The target is a saposin B-type domain-containing protein from Paramecium.

Target sequence: MLKQIILLLFFTSILTIDCDYCKAELLDSLRVKTDSVIIKCLDSDFSKNPVGTIFGNCLSIQGVDSSKIKQLVSCITSNCWDQWINQKNEQFLF

Starting antibody Fv, numbered sequentially along each chain (H: heavy, L: light, target residues unprefixed): VH: QVQLQQSGAEVKKPGESLKISCEASGYTSTYNYIGWVRQMPGKGLEWMGIIDLRKGKTRYSPPFQGQVTITADRSITTAYLEWSSLKASDTAMYYCARPILLGDRDYKSPWGQGTLVTVSS VL: DIQMTQSPDSLAVSLGERATINCESSQTLFYSKYNRNFLAWYQQKPGQPPKLLISWASNRASGVPDRFSGSGSGTSFTLTISSLQAEDVAVYYCQQMLKSPRTFGQGTRLEIK

Folding the sequences together gives this model.
């Protein structure tokens, strides 16, 4: 009974990881909390390498702590990518 | 996942107004786009325009600009196609669809079942 | 606006034979930043809405049989059905997705010979 309740609460905590969480974690890793790094790195050339590798390399160049990049990229590509890419590229729709 | 349900067939006279609907289910609240496509009897597919269900932003293909109005009700994730004054030449099948998006990775683009609009004197 | 031209307008192919449909755009559909051709193929069977077959010139949509393949780049694209089945009787459309409005080809009607 108690173990099942604790496991359920653990699952509900995991289910609250969303794009806002991933964005907040990225911003916390920056000296200046601004969207400019996200905008810059979304403007990368994604033609020749996995998108996570390209975005992560851009974050590194922009000064994100190297110890955090893998987790941030995994969070962002899982929870933000479709939304951010579609918003960045609305010219293909409008 | 995402399913599109359109309103039923319409039989109208020239000069009458009409509003048909496309209800989306299974969309996330972060982004929702609906495109409208016309198919006149025996003819091909014509892109009419698109709406962002969340923001209400629209873009029309030039032949449809000023001829029809695309609107949305975000609270029920529904897009609408409206004519203020129908013409016999508006007789067609009208489809709504989720457009293919660059960021999406699932290779899906659902279409509604279509709404037949017949305009005759 | 980007114009899309299909050829042929119609064709008849024997069961089990290869069907080839061509689509040409008035402008390149290749976008180098994403290494993608902004071209889709749709199948419309009689009395049904269109169904996505191929996205990004060559990516088969979920549930589409292996006999359907897309190829081409830039301004010239091809849909191939390697072994025609009776259920493939339909009209096929290409669509460009690079510039609004997202124009379609005029369609190609495929019948069994």
């Amino acid at each position: 009974m108690l173990k099942q309740i604790i496991l359920l609460l653990f699952f509900t905590s995991i289910l609250t990881i969303d794009c806002d969480y991933c964005k907040a974690e990225l911003l916390d890793s920056l000296r200046v909390k601004t969207d400019s790094v996200i905008i810059k790195c979304l403007d990368s050339d994604f033609s020749k390498n996995p998108v996570g590798t390209i975005f992560g390399n851009c974050l590194s160049i922009q000064g994100v702590d190297s110890s955090k990049i893998k987790q941030l990229v995994s969070c962002i590509t899982s929870n933000c990518w479709d939304q951010w890419i579609n918003q960045k590229n609305e010219q293909f729709l409008f | 996942q995402v399913q599109l349900q359109q309103s039923g067939a319409e039989v109208k006279k020239p000069g009458e107004s009409l509003k048909i609907s496309c209800e989306a289910s299974g969309y996330t609240s972060t982004y929702n786009y609906i495109g409208w496509v016309r198919q006149m009897p025996g003819k091909g597919l014509e892109w009419m325009g698109i709406i962002d269900l969340r923001k209400g932003k629209t873009r029309y293909s030039p032949p449809f600009q000023g001829q029809v109005t695309i609107t949305a009700d975000r609270s029920i994730t529904t897009a609408y196609l409206e004519w203020s004054s129908l013409k016999a030449s508006d007789t067609a099948m009208y489809y709504c669809a989720r457009p293919i998006l660059l960021g999406d990775r699932d290779y899906k683009s659902p279409w509604g079942q279509g709404t037949l609009v017949t305009v005759s004197s | 606006d980007i114009q899309m031209t299909q050829s042929p307008d119609s064709l008849a192919v024997s069961l089990g034979e290869r069907a080839t449909i061509n689509c040409e755009s008035s402008q390149t559909l290749f976008y180098s930043k994403y290494n993608r051709n902004f071209l889709a193929w749709y199948q419309q069977k009689p009395g049904q809405p269109p169904k996505l077959l191929i996205s990004w010139a060559s990516n088969r949509a979920s549930g589409v049989p292996d006999r359907f393949s897309g190829s081409g780049s830039g301004t010239s694209f091809t849909l191939t059905i390697s072994s025609l089945q009776a259920e493939d009787v339909a009209v096929y459309y290409c669509q460009q997705m690079l510039k609004s409005p997202r124009t379609f080809g005029q369609g190609t009607r495929l019948e069994i010979k």

All structures and binding effects described here come from predictions of the complex, not from measurements.

## Variant 1: H:G103S and L:Y31H

Combining H:G103S with L:Y31H is computed to be unfavorable. The backbone of H:Gly103 hydrogen-bonds to Asn86, whereas serine bonds to Asn89 in a shifted pose, and H:Leu102 leaves Ile85. L:His31 still packs against Phe92. The rearranged CDR-H3 may explain the loss, and the starting design remains the incumbent.

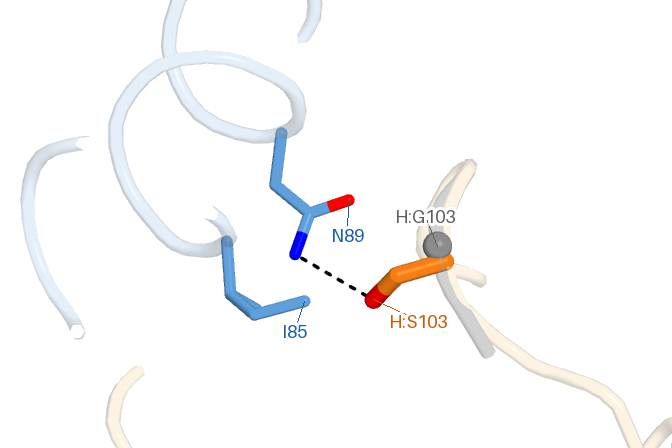
H:G103S near Ile85 and Asn89, overlaid on the new pose, with the old side chain gray, the new one orange and target residues blue. Each close-up shows one of several predicted models, with close polar atoms joined by dashes; the text goes by what most predictions agree on, which may be fewer bonds.

## Variant 2: H:K57Y and H:G103V

H:K57Y with H:G103V is computed to be strongly unfavorable. Tyrosine cannot keep the salt bridge from H:Lys57 to Glu90, and branched valine may crowd the loop beside Asn86. Both explanations are tentative, because no reliable binding geometry emerges.

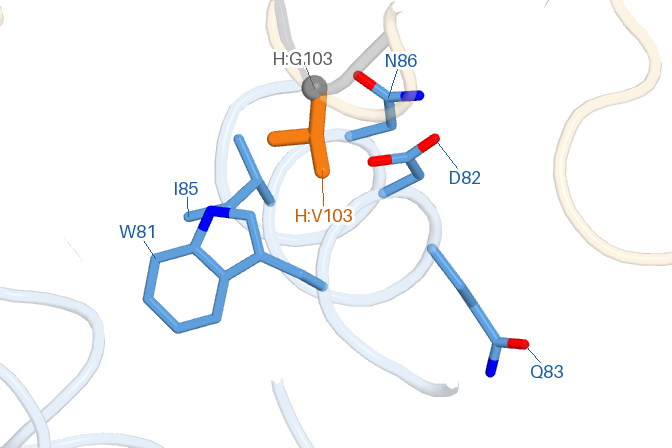
H:G103V placed on the incumbent's pose, near Asp82, Ile85 and Asn86.

## Variant 3: H:T30M and L:L98F

The pair H:T30M and L:L98F is computed to be favorable. H:Thr30 rests against Gln83, while the longer methionine reaches Asp82. L:Phe98 keeps leucine's partner, Phe92, and may add useful aromatic packing, although H:Leu102 loses contact with that ring. Either mutation could be responsible, and both enter the incumbent.

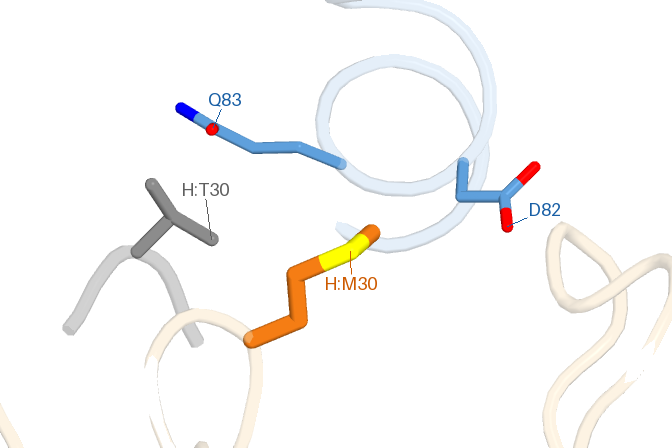
H:T30M beside Asp82 and Gln83, overlaid on the new pose.

## Variant 4: H:G103S and H:R105D

Together, H:G103S and H:R105D are computed to be highly unfavorable. Serine keeps the bond to Asn86 and adds packing against Trp81 and Ile85. H:Arg105, however, forms a salt bridge with Asp82 and bonds to the Thr77 backbone, whereas aspartate contacts Pro50, Val51 and Gly52. Reversing a charge that complements Asp82 is the likelier cost.

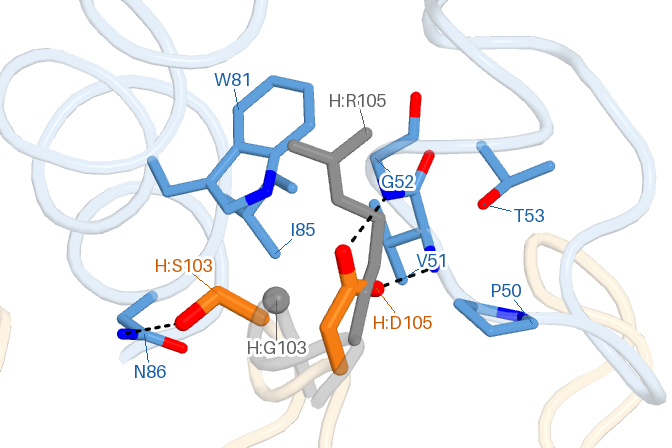
H:R105D and H:G103S with Val51, Gly52, Trp81 and Asn86, overlaid on the new pose.

## Variant 5: H:D52G and L:Y34F

Introducing H:D52G and L:Y34F is computed to be favorable. H:Asp52 in CDR-H2 lies close to Glu90, so glycine plausibly relieves repulsion between two carboxylates. In CDR-L1, phenylalanine gives up tyrosine's hydrogen bond to Asn89 but keeps its packing against the nonpolar Phe46 and Ile85. Their separate contributions are unknown, and both are carried forward.

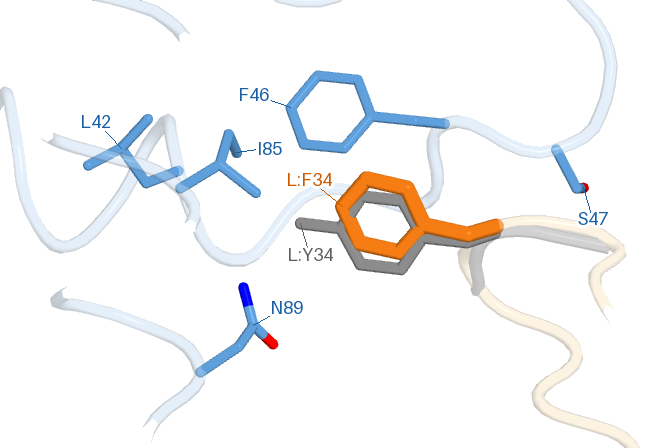
L:Y34F among Phe46, Ile85 and Asn89.

## Variant 6: H:K57I and L:F38M

Against the new incumbent, H:K57I with L:F38M is computed to be strongly unfavorable. Isoleucine only grazes Phe94, where lysine packed, and flexible methionine fails to hold the contact that L:Phe38 made with Phe92. Hydrogen bonds from H:Tyr33 to Glu90 and from H:Arg59 to Phe94 also disappear, suggesting a looser fit around the target's C-terminus.

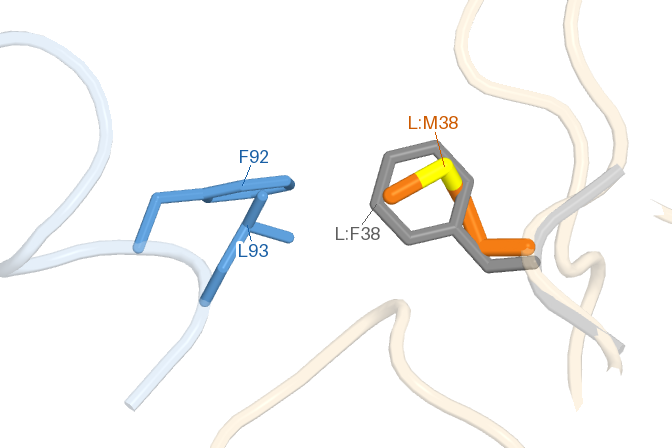
L:F38M with Phe92 and Leu93.

## Variant 7: H:L102G and H:R105N

The CDR-H3 mutations H:L102G and H:R105N are computed to be very unfavorable. Glycine removes a side chain that lies against Ile85, Asn89 and Phe92. Asparagine lacks arginine's charge for Asp82 and its long reach toward Thr77 and Trp81. The complex cannot be modelled confidently, so these losses are inferred from the incumbent.

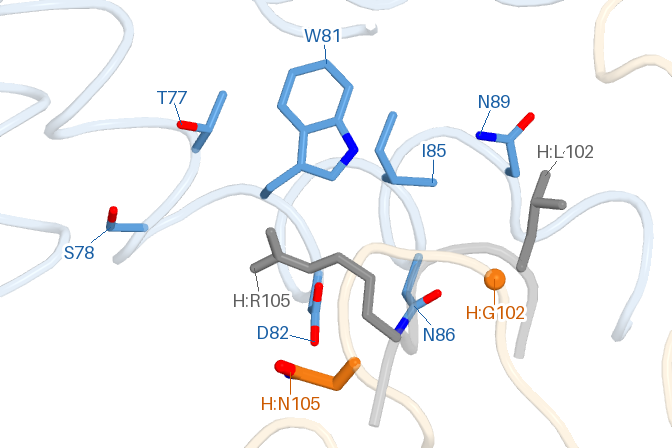
H:R105N and H:L102G placed on the incumbent's pose, near Thr77, Asp82, Ile85 and Asn89.

## Variant 8: H:Y33H and L:F98P

H:Y33H plus L:F98P is computed to be highly unfavorable. Histidine retains tyrosine's contacts with Glu90, Leu93 and Phe94 and adds a bond to Asn86, while proline still touches Phe92. These local contacts explain little, but the pose shifts and H:Gly103 loses its backbone bond to Asn86.

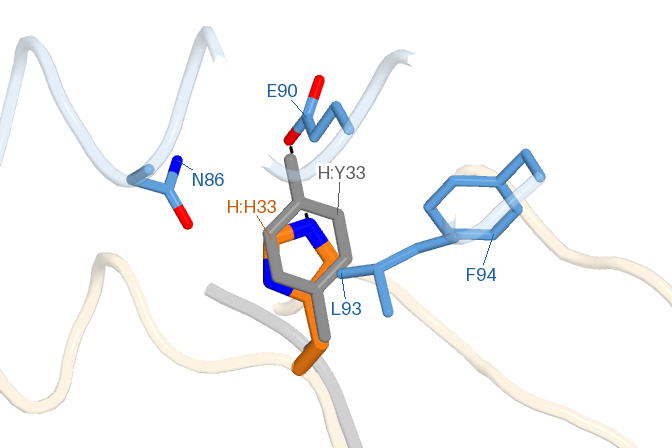
H:Y33H with Asn86, Glu90, Leu93 and Phe94, overlaid on the new pose.

## Variant 9: H:Y33W and L:F34Y

Pairing H:Y33W with the reversion L:F34Y is computed to be strongly unfavorable. Tryptophan keeps Leu93 but loses Glu90 and Phe94, perhaps because its larger ring fits poorly. L:Tyr34 bonds to Asn89 again but leaves Ile85, and a regained salt bridge from H:Lys57 to Glu90 does not compensate.

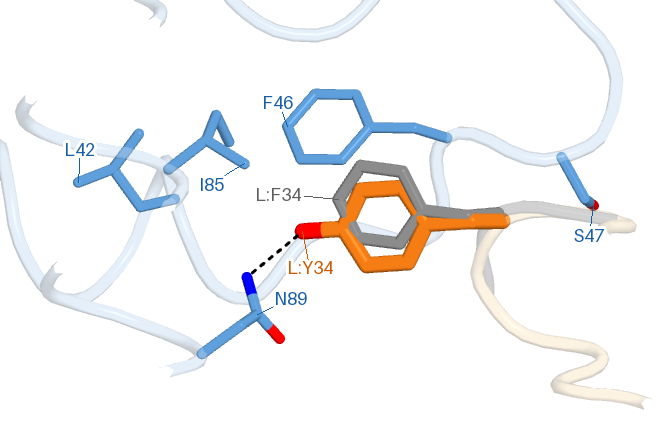
L:F34Y among Phe46, Ile85 and Asn89.

## Variant 10: H:R105S and L:F34Y

A variant carrying H:R105S and L:F34Y is computed to be very unfavorable. Short, neutral serine keeps none of arginine's contacts with Thr77, Trp81 and Asp82. In a shifted pose, L:Tyr34 meets Lys88 and Phe92 instead of Phe46 and Ile85. Losing the arginine anchor may permit this movement.

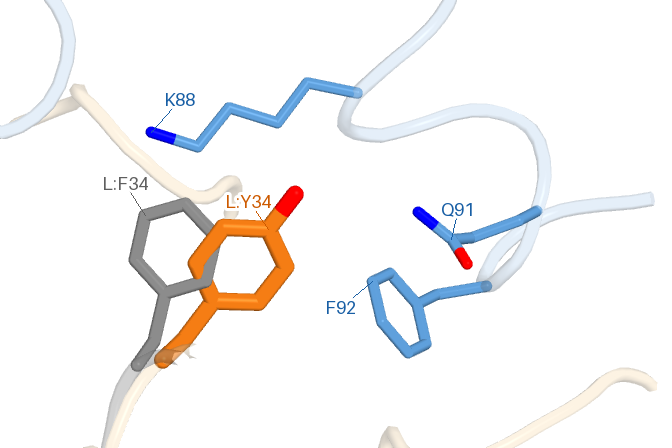
L:F34Y near Lys88, Gln91 and Phe92, overlaid on the new pose.

## Variant 11: H:D104Y and L:K33E

H:D104Y and L:K33E are jointly computed to be highly unfavorable. Tyrosine gives up a bond to Asn86, but replaces the like-charge pairing at Asp82 with a hydrogen bond and packs against Trp81 and Ile85. As the pose moves, L:Glu33 pairs with Lys88, abandoning lysine's salt bridge to Asp43 and its backbone bonds to Phe46 and Ser47. That loss could mask any benefit from the tyrosine.

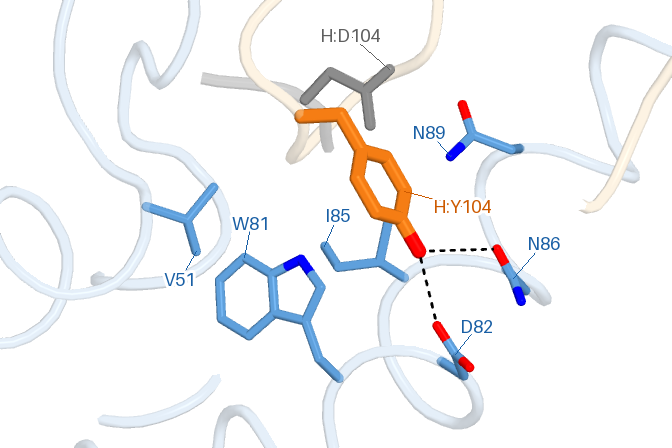
H:D104Y near Trp81, Asp82 and Ile85, overlaid on the new pose.

## Variant 12: H:K57W and L:S32K

Adding H:K57W and L:S32K is computed to be strongly unfavorable. Unlike H:Lys57, tryptophan scarcely meets Phe94, while L:Lys32, like serine, only brushes Asp45 and Ser47. H:Ile50 and H:Pro99 both lose Leu93, so the bulky indole may disturb neighboring packing.

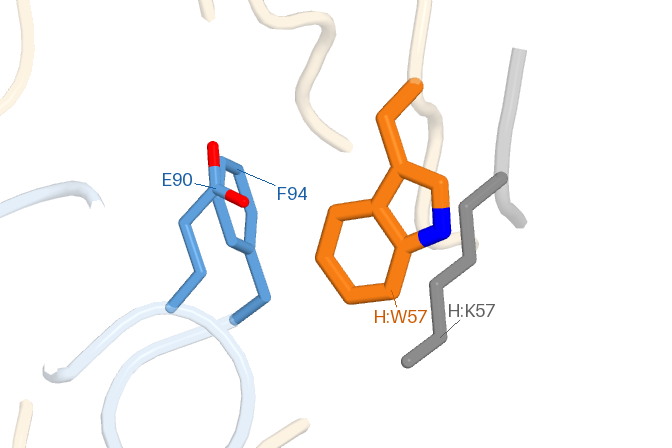
H:K57W beside Glu90 and Phe94.

## Variant 13: L:F34Y and L:F98L

The double reversion L:F34Y and L:F98L is computed to be very unfavorable. Leucine still contacts Phe92, but L:Tyr34 trades Phe46 and Ile85 for Lys88 and Phe92, and CDR-H3 loses bonds to Asn86. At least one of these phenylalanines therefore appears to matter in the incumbent.

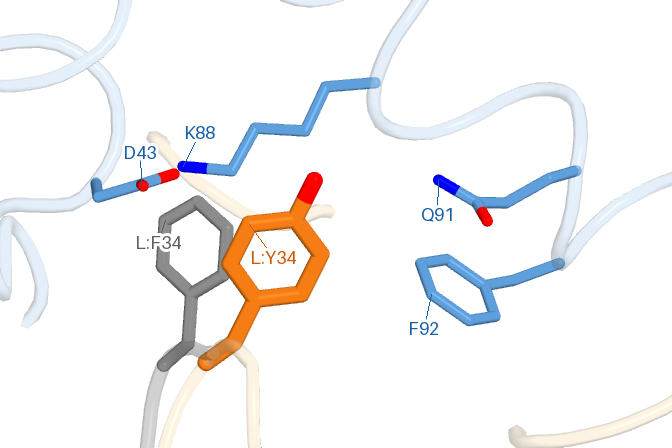
L:F34Y with Asp43, Lys88 and Phe92, overlaid on the new pose.

## Variant 14: H:K57R and L:S100N

The combination of H:K57R and L:S100N is computed to be highly unfavorable. Arginine keeps lysine's Phe94 contact and adds a salt bridge to Glu90. Asparagine retains serine's bond to the Leu93 backbone and swaps packing against Phe94 for a hydrogen bond. Yet the pose shifts, separating H:Leu101 and H:Gly103 from Asn86, which may outweigh the new bonds.

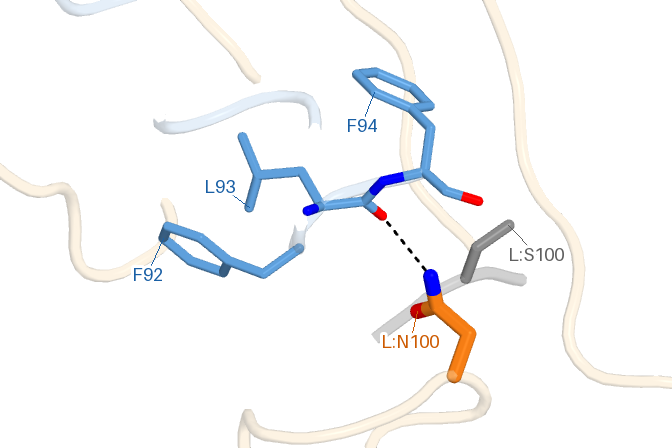
L:S100N beside Phe92, Leu93 and Phe94.

## Variant 15: H:Y33F and H:R54Y

H:Y33F alongside H:R54Y is computed to be strongly unfavorable. Phenylalanine packs more widely but lacks the hydroxyl that bonds to Glu90. H:Arg54 only skims Gln87, and its replacement only skims Asn86. The missing hydroxyl may contribute to a shift that again detaches H:Gly103 from Asn86.

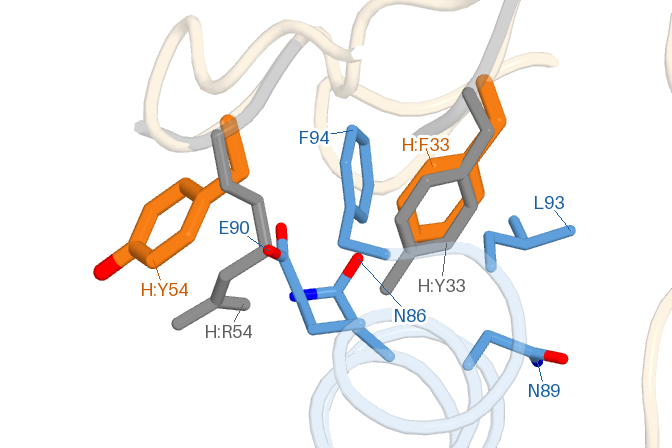
H:Y33F and H:R54Y with Asn86, Glu90 and Phe94, overlaid on the new pose.

## What the predictions favor

The best design is variant 5, which carries H:T30M, H:D52G, L:Y34F and L:L98F. It is computed to be far more favorable than the start, with a confidently modelled interface.

Final sequence: VH: QVQLQQSGAEVKKPGESLKISCEASGYTSMYNYIGWVRQMPGKGLEWMGIIGLRKGKTRYSPPFQGQVTITADRSITTAYLEWSSLKASDTAMYYCARPILLGDRDYKSPWGQGTLVTVSS VL: DIQMTQSPDSLAVSLGERATINCESSQTLFYSKFNRNFLAWYQQKPGQPPKLLISWASNRASGVPDRFSGSGSGTSFTLTISSLQAEDVAVYYCQQMFKSPRTFGQGTRLEIK

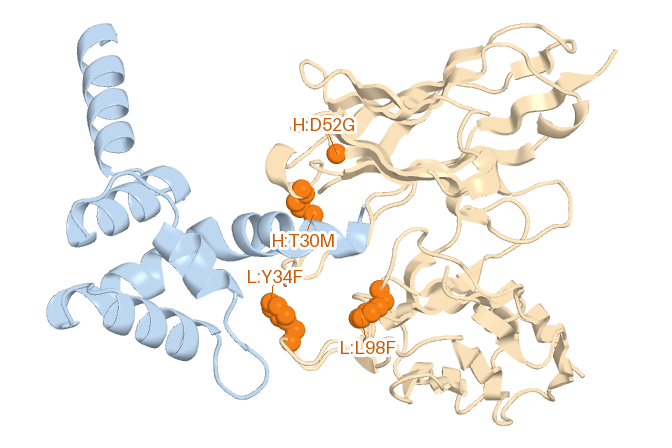
The final complex, with the target pale blue, the binder pale orange and side chains that differ from the start as orange spheres.

The predictions favor aromatic and aliphatic packing around the target's C-terminus: L:Tyr31, L:Phe38 and L:Phe98 against Phe92, and H:Tyr33 and H:Ile50 against Leu93 and Phe94, with H:Lys57 flanking Phe94. Nonpolar L:Phe34 and H:Leu102 cover Ile85. Near acidic residues, they favor positive or neutral partners: H:Arg105 for Asp82, L:Lys33 for Asp43, and the H:Tyr33 hydroxyl for Glu90, with uncharged H:Gly52 nearby. H:Gly103 is best left small, with its backbone bonded to Asn86.

They disfavor reversing those positive charges, shortening H:Arg105, and gaining local contacts at the price of moving CDR-H3 off Asn86. Because every variant pairs two mutations, each single-position preference remains an inference.